Q: The target is a PucR C-terminal helix-turn-helix domain-containing protein: MVAGPVVSDLLAATRSAGAAAAGLKACTAWPDAPRPVLADDLLPERAMAGDPAAREQLVEEIYRPLEEAGSALLETLSVYLEQASSLEGAARMLFVHPNTVRYRLRRVTDVTGWSPSDVRSAFTLRIALILGRLADANILP

The starting antibody Fv, numbered sequentially along each chain, is: VH: QVQLQESGPGLVKPSETLSLTCTVSGFSVSSYRWHWVRQAPGKGLEWLGVILPDGDTDYNTPFTSRLTISVDTSKNQFSLKLSSVTAADTAVYYCARDYRRRLDHWGQGTLVTVSS VL: EIVLTQSPDFQSVTPKEKVTITCRASQSVARVLHWYQQKPDQSPKLLIKHAKRLESGIPSRFSGSGSGTDFTLTINSLEAEDAATYYCQQNFSPIRTFGQGTKLEIK

Predicted starting complex, target first:
Amino acid sequence: MVAGPVVSDLLAATRSAGAAAAGLKACTAWPDAPRPVLADDLLPERAMAGDPAAREQLVEEIYRPLEEAGSALLETLSVYLEQASSLEGAARMLFVHPNTVRYRLRRVTDVTGWSPSDVRSAFTLRIALILGRLADANILP
Amino acid sequence: QVQLQESGPGLVKPSETLSLTCTVSGFSVSSYRWHWVRQAPGKGLEWLGVILPDGDTDYNTPFTSRLTISVDTSKNQFSLKLSSVTAADTAVYYCARDYRRRLDHWGQGTLVTVSS
Amino acid sequence: EIVLTQSPDFQSVTPKEKVTITCRASQSVARVLHWYQQKPDQSPKLLIKHAKRLESGIPSRFSGSGSGTDFTLTINSLEAEDAATYYCQQNFSPIRTFGQGTKLEIK
Repeated sequence: MVAGPVVSDLLAATRSAGAAAAGLKACTAWPDAPRPVLADDLLPERAMAGDPAAREQLVEEIYRPLEEAGSALLETLSVYLEQASSLEGAARMLFVHPNTVRYRLRRVTDVTGWSPSDVRSAFTLRIALILGRLADANILP
Repeated sequence: QVQLQESGPGLVKPSETLSLTCTVSGFSVSSYRWHWVRQAPGKGLEWLGVILPDGDTDYNTPFTSRLTISVDTSKNQFSLKLSSVTAADTAVYYCARDYRRRLDHWGQGTLVTVSS
Repeated sequence: EIVLTQSPDFQSVTPKEKVTITCRASQSVARVLHWYQQKPDQSPKLLIKHAKRLESGIPSRFSGSGSGTDFTLTINSLEAEDAATYYCQQNFSPIRTFGQGTKLEIK
């Protein structure tokens, strides 16, 4: 079962139902998802299933804010995810102290609300990076 | 259902410590970030600070020397202590849940008056 | 650190008219700007998240727009129950800030 944002009346259900309906379709792609699962928790699967609202949300609420925050947050996040979520590995690749990587990843969480240290959130962040780069190249599905 | 409820004394004397507790039901206090926001009578909202699941805190600059936010996981509560209060600290104090960088659930607020 | 300036501070409005409230940030907050509604003697309620995405349960007459430093909340066809104070809030900085508020009253 996929639940939209908390719904308290019939008028709210119209907008939540749209996100929840897209989530129901995408839920097939994550069979071990918790029950209930929120539509925001399925953003990668929704985007891959062709939901344009999910793609826009990943680019506009994750990628763009990280890009504007500067301080190499996008680069640090990308390297961290490529280094199997290793602080030490990312620090070596970036030629910075591990504490610098830790600080930047906290900033990623502060800016986006998605923690790179959580496995499911890291997947969402990775898809946002890919979609943002495609958007920058004017290549969006 | 998520509910947040502020509790604590409604009257505090100048120079003493204002102490409030927010009781959380419907969710684990250790799963989210938790904020305190206040509103002086007739004025706007003022953000005080946040506590993260790992216990780290961020405080608004004017309060860094006076404010402590803490969590009690066994009681599913988080708390605010504001030391050395003056009449300027008279306000309605709200606790709020942070979900994905938004304050989506708020307590009803509690008025704290600082008066001799 | 990041100052949010709302305009107007106060507006007396007629039902069914379109109302526009602005929020200007002293530096870019990207899209990490949210709108809250506070009715008299009530707690604030999240209205719009990330500049333009409506929170669940919010009527479609509310809309938001903007990015960077300039943001707008629009109420198309105002209802009497929309009489409230509206606040913008940014979470782009580690220090979160609110705008000073815009009070709408029904004339």

A: All structures and binding effects here are predictions; none of these binders has been made or assayed.

Q: What do heavy-chain (HC) Y99N and light-chain (LC) R53H do together?

A: HC Tyr99 rests on target Leu38, and LC Arg53 forms salt bridges with target Asp40 and Glu61. The pair is predicted to weaken binding greatly, and no reliable pose emerges. Shorter, mostly neutral histidine probably cannot replace those bridges, though either mutation could be responsible.

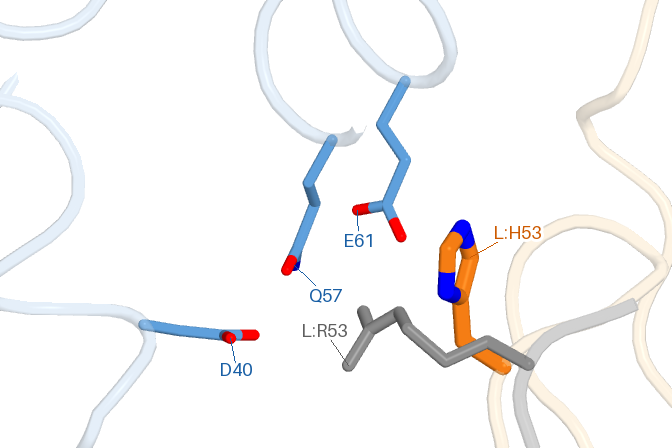
LC R53H, old side chain gray and new orange, with target Asp40, Gln57 and Glu61 in blue. In every panel, a dashed line is a polar contact in that particular model; some don't hold up in repeat predictions, and the text doesn't count them.

Q: What about HC R100Y with LC A30Y and H50Y?

A: HC Arg100 pairs with target Asp41, hydrogen-bonds to the Gly113 backbone and lies against Trp114. LC Ala30 touches target Pro65 and Glu68; LC His50 hydrogen-bonds to target Glu61. Predicted binding weakens sharply. The new contacts are uncertain, but lost charge and crowding by tyrosines are plausible causes.

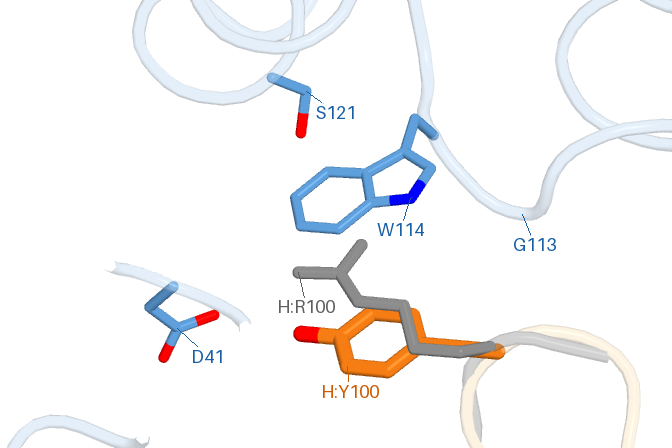
HC R100Y, superimposed, with target Asp41, Gly113 and Trp114.

Q: And HC R33K and Y99W with LC R53K?

A: HC Arg33 pairs with target Asp110, HC Tyr99 touches target Leu38, and LC Arg53 bridges target Asp40 and Glu61. This design is predicted to weaken binding severely, leaving its placement unresolved. The charges are preserved, so arginine's reach or tryptophan's bulk may matter.

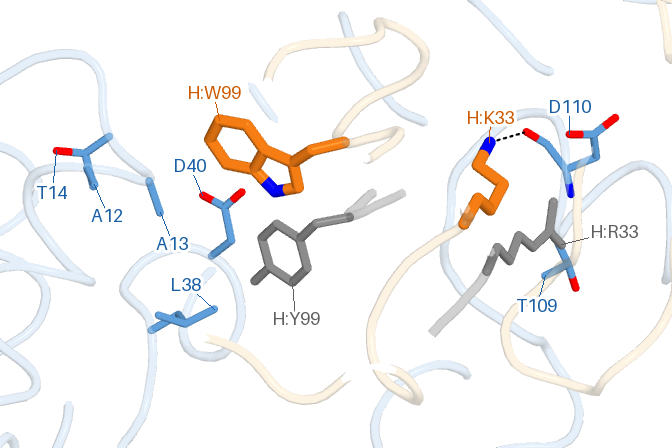
HC R33K and Y99W with target Leu38, Asp40 and Asp110.

Q: How do HC Y99V and R100Y fare with LC S28E?

A: HC Tyr99 and Arg100 engage target Leu38 and Asp41, while LC Ser28 hydrogen-bonds to target Glu68. Modelled binding is far weaker, with no dependable pose. Besides the lost HC side chains, the new glutamate might repel target Glu68.

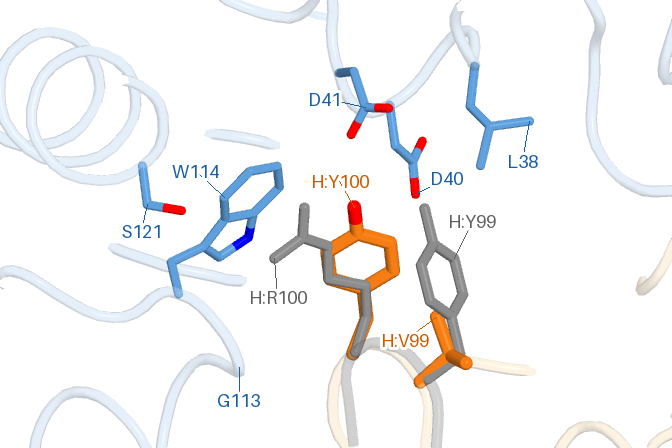
HC Y99V and R100Y, superimposed, with target Leu38, Asp41 and Trp114.

Q: What happens with LC H50R, F92E and P94E?

A: LC His50 contacts target Glu61, LC Phe92 covers target Pro65, Glu68, Ala69 and Val111, and LC Pro94 leans on target Arg107. The combination is predicted to weaken binding greatly, so the starting design remains the current lead. No trustworthy structure results, but glutamate seems ill suited to the largely nonpolar patch under LC Phe92.

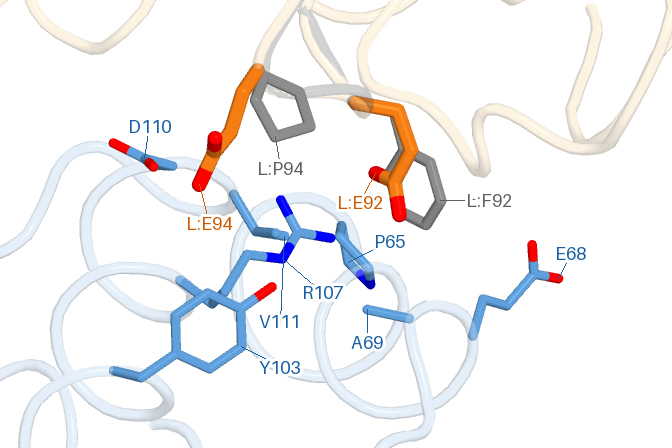
LC F92E and P94E, superimposed, with target Pro65, Glu68, Arg107 and Val111.

Q: What about HC R33L with LC S56K?

A: HC Arg33 bridges to target Asp110, and LC Ser56 grazes target Ala12. The pair is predicted to strengthen binding and becomes the current lead. HC Leu33 makes no lasting contact, and LC Lys56 only brushes target Asp9 and Ala12. The bridge appears dispensable, but these contacts do not explain the gain.

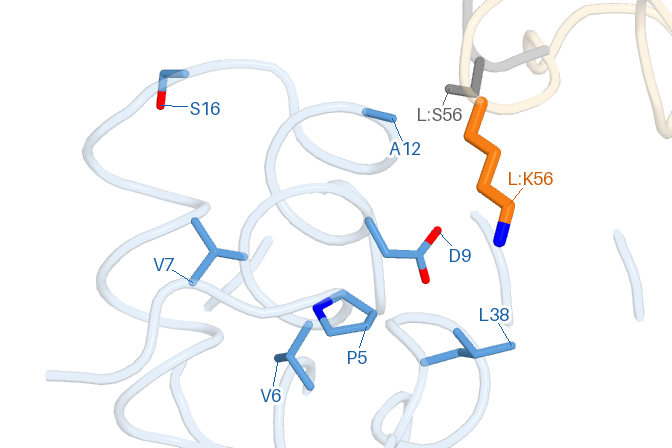
LC S56K with target Asp9 and Ala12.

Q: And HC R101T alone?

A: In the current lead, HC Arg101 lies against target Thr109, Asp110 and Gly113, pairing with Asp110 but sitting near positively charged Arg106. The mutation is predicted to strengthen binding greatly and is carried forward. HC Thr101 settles against target Thr112. HC Tyr99 gains contact with target Asp40 and LC Lys56 hydrogen-bonds to target Ser8, while LC Lys52 loses its bridge to target Glu56. A compact, neutral residue probably relieves repulsion and fits more easily.

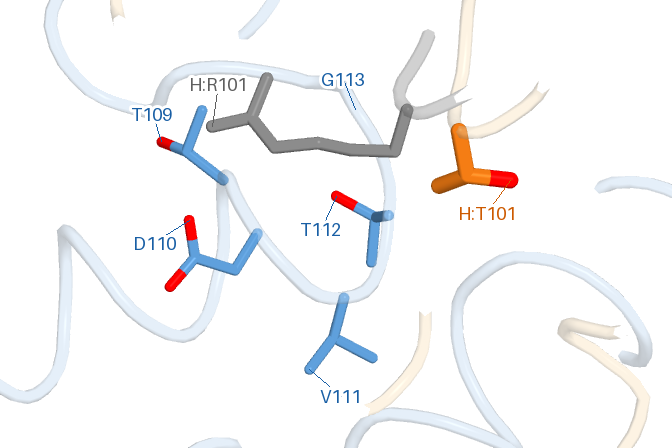
HC R101T with target Asp110, Thr112 and Gly113.

Q: What does HC R100G do?

A: HC Arg100 still holds target Asp41, Gly113 and Trp114. Removing its side chain is predicted to weaken binding sharply. The antibody shifts, leaving HC Gly100 skimming target Glu61, Pro65 and Val111. HC Tyr99 loses target Leu38 and Asp41, and HC Arg102 trades target Asp40 for Glu61. This single mutation suggests that the arginine anchors the whole loop.

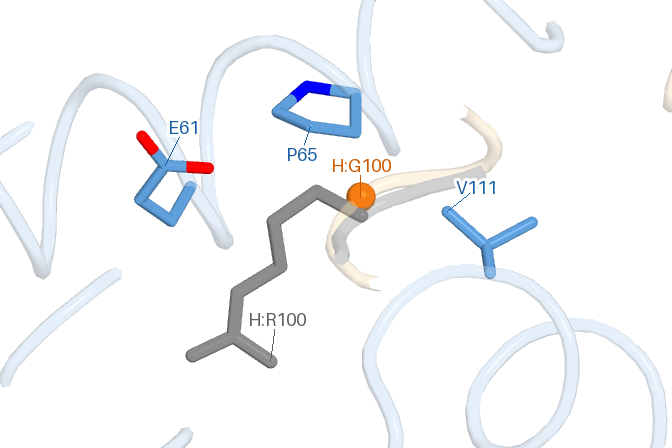
HC R100G, superimposed, with target Glu61, Pro65 and Val111.

Q: How about HC Y99P with R100K?

A: HC Tyr99 now touches target Leu38 and Asp40 and hydrogen-bonds to Asp41, the salt-bridge partner of HC Arg100. Binding is predicted to weaken. HC Pro99 has no stable contact, and HC Lys100 keeps target Gly113 and Trp114 but lacks the bridge and backbone hydrogen bond. Positive charge alone seems insufficient, although proline may share the blame.

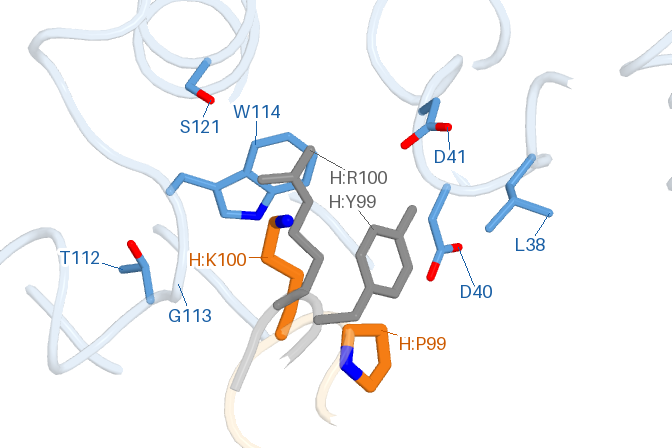
HC Y99P and R100K with target Leu38, Asp41, Gly113 and Trp114.

Q: And LC F92M?

A: LC Phe92 covers target Pro65, Glu68, Ala69 and Val111, and its backbone hydrogen-bonds to target Arg107. Predicted binding is essentially unchanged, so phenylalanine stays. Methionine keeps all those contacts, suggesting that the patch needs nonpolar bulk more than an aromatic ring.

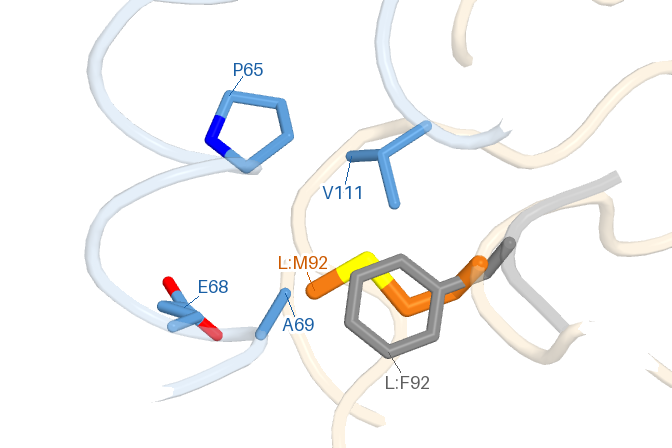
LC F92M with target Pro65, Glu68, Ala69 and Val111.

Q: What comes of HC R100L and T101H with LC R53K?

A: HC Arg100 pairs with target Asp41, HC Thr101 touches target Thr112, and LC Arg53 bridges target Asp40 and Glu61. The design is predicted to weaken binding greatly and cannot be placed reliably. Losing the HC Arg100 anchor could suffice, but the effects are not separable.

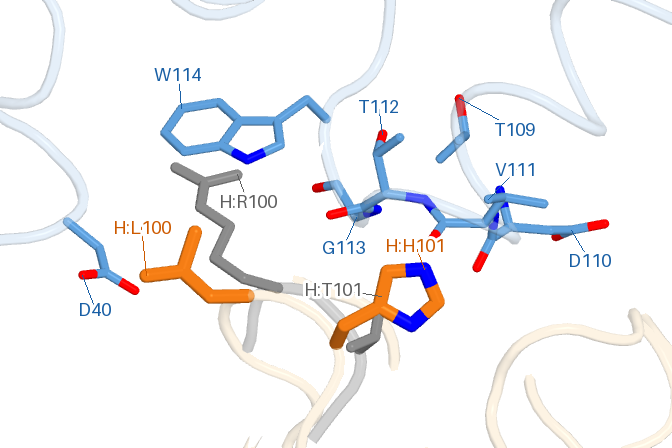
HC R100L and T101H, superimposed, with target Asp40, Thr112 and Trp114.

Q: What about LC R53L and P94Y?

A: LC Arg53 holds target Asp40, Glu61 and Gln57, and LC Pro94 touches target Arg107. Computed binding is much weaker. LC Leu53 merely rests against target Glu61, and LC Tyr94 meets target Asp110. The pose moves, with LC Ser28 losing target Glu68, and LC Ala30 and Val32 losing target Pro65. The missing salt bridges may have kept the light chain aligned, though tyrosine could also displace it.

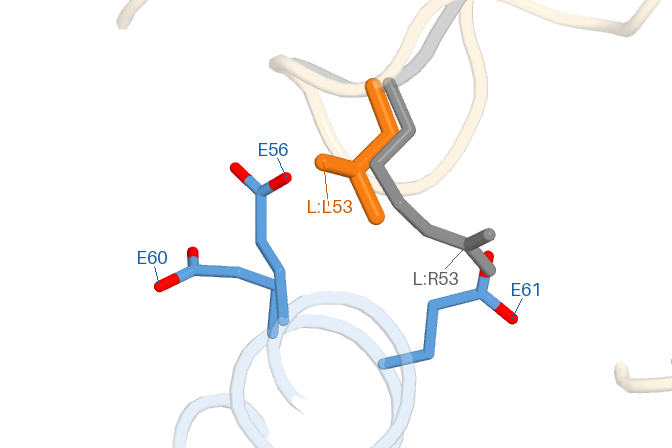
LC R53L, superimposed, with target Glu56, Glu60 and Glu61.

Q: How does LC S93F fare?

A: LC Ser93 only brushes target Arg107. Predicted binding stays about level, and the current lead stands. Phenylalanine makes the same marginal contact, so its ring apparently finds little to grip.

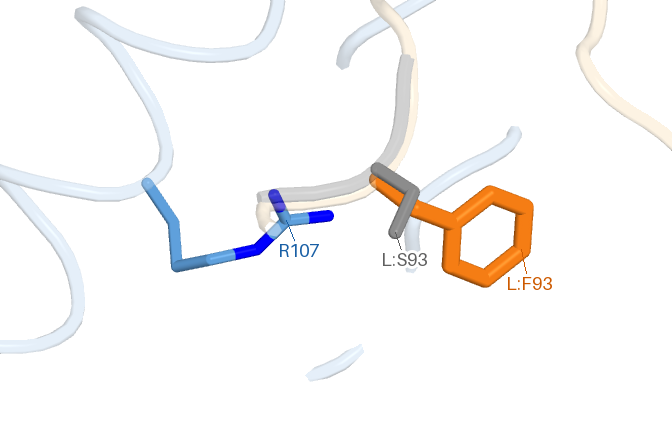
LC S93F with target Arg107.

Q: And LC F92I with P94W?

A: LC Phe92 spans target Pro65, Glu68, Ala69 and Val111, while LC Pro94 touches target Arg107. The pair is predicted to weaken binding. LC Ile92 loses target Pro65 and Glu68, although LC Trp94 hydrogen-bonds to target Tyr103 and lies against Arg106 and Arg107. Branched isoleucine may lack the reach of phenylalanine or methionine, but tryptophan could carry its own cost.

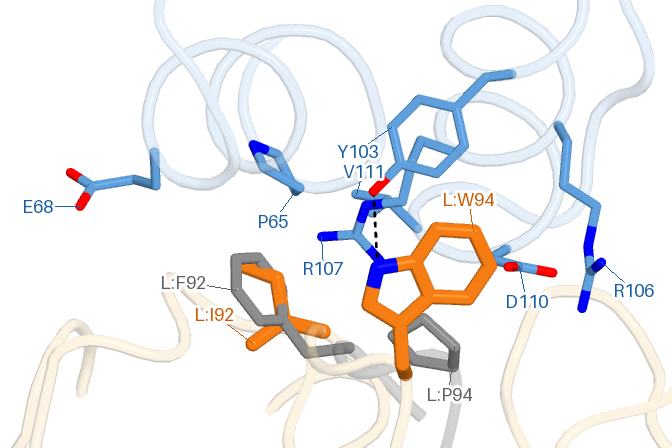
LC F92I and P94W with target Pro65, Tyr103, Arg107 and Val111.

Q: What do LC K56S, N91S and S93G do?

A: LC Lys56 hydrogen-bonds to target Ser8, LC Asn91 bonds to the target Asp110 backbone, and LC Ser93 grazes target Arg107. Together the mutations are predicted to strengthen binding, making this the current lead. The new contacts are faint: LC Ser56 with target Ala12, LC Ser91 with target Asp110 and Val111, and LC Gly93 with target Arg107, which LC Pro94 no longer leans on. Smaller residues might ease the loop's fit, but the contacts offer no clear explanation.

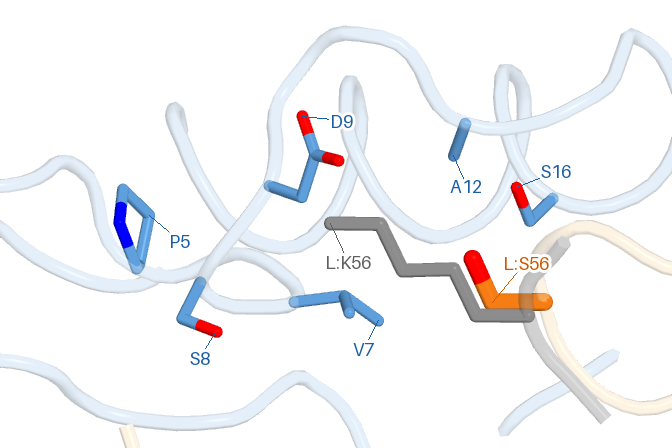
LC K56S with target Ser8, Asp9 and Ala12.

Q: Which design is best overall?

A: That one, predicted to bind far more strongly than the start, with a confidently modelled interface. It carries HC R33L and R101T plus LC N91S and S93G, with LC Ser56 restored: VH: QVQLQESGPGLVKPSETLSLTCTVSGFSVSSYLWHWVRQAPGKGLEWLGVILPDGDTDYNTPFTSRLTISVDTSKNQFSLKLSSVTAADTAVYYCARDYRTRLDHWGQGTLVTVSS VL: EIVLTQSPDFQSVTPKEKVTITCRASQSVARVLHWYQQKPDQSPKLLIKHAKRLESGIPSRFSGSGSGTDFTLTINSLEAEDAATYYCQQSFGPIRTFGQGTKLEIK

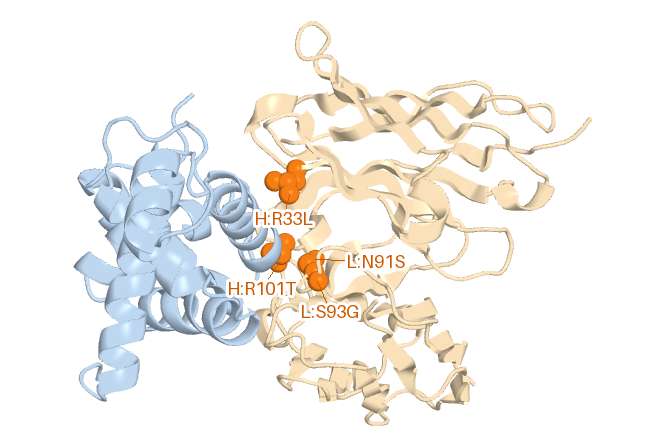
The final complex, target pale blue and binder pale orange, with side chains differing from the start as orange spheres.

Q: What does this target want from a binder?

A: The predictions favor arginines facing its acidic surface: HC Arg100 at target Asp41, HC Arg102 at target Asp40, and LC Arg53 between target Asp40 and Glu61. Only HC Arg100 has the support of a single mutation. They also favor HC Tyr99 against target Leu38, a large nonpolar residue at LC 92, and compact, neutral threonine at HC 101. Leucine at HC 33 and small residues at LC 91 and 93 are supported only in combinations.

They argue against replacing the anchoring arginines, even with lysine, putting acids near target Glu68, or keeping arginine at HC 101 beside target Arg106. Extra contacts alone do not ensure stronger predicted binding.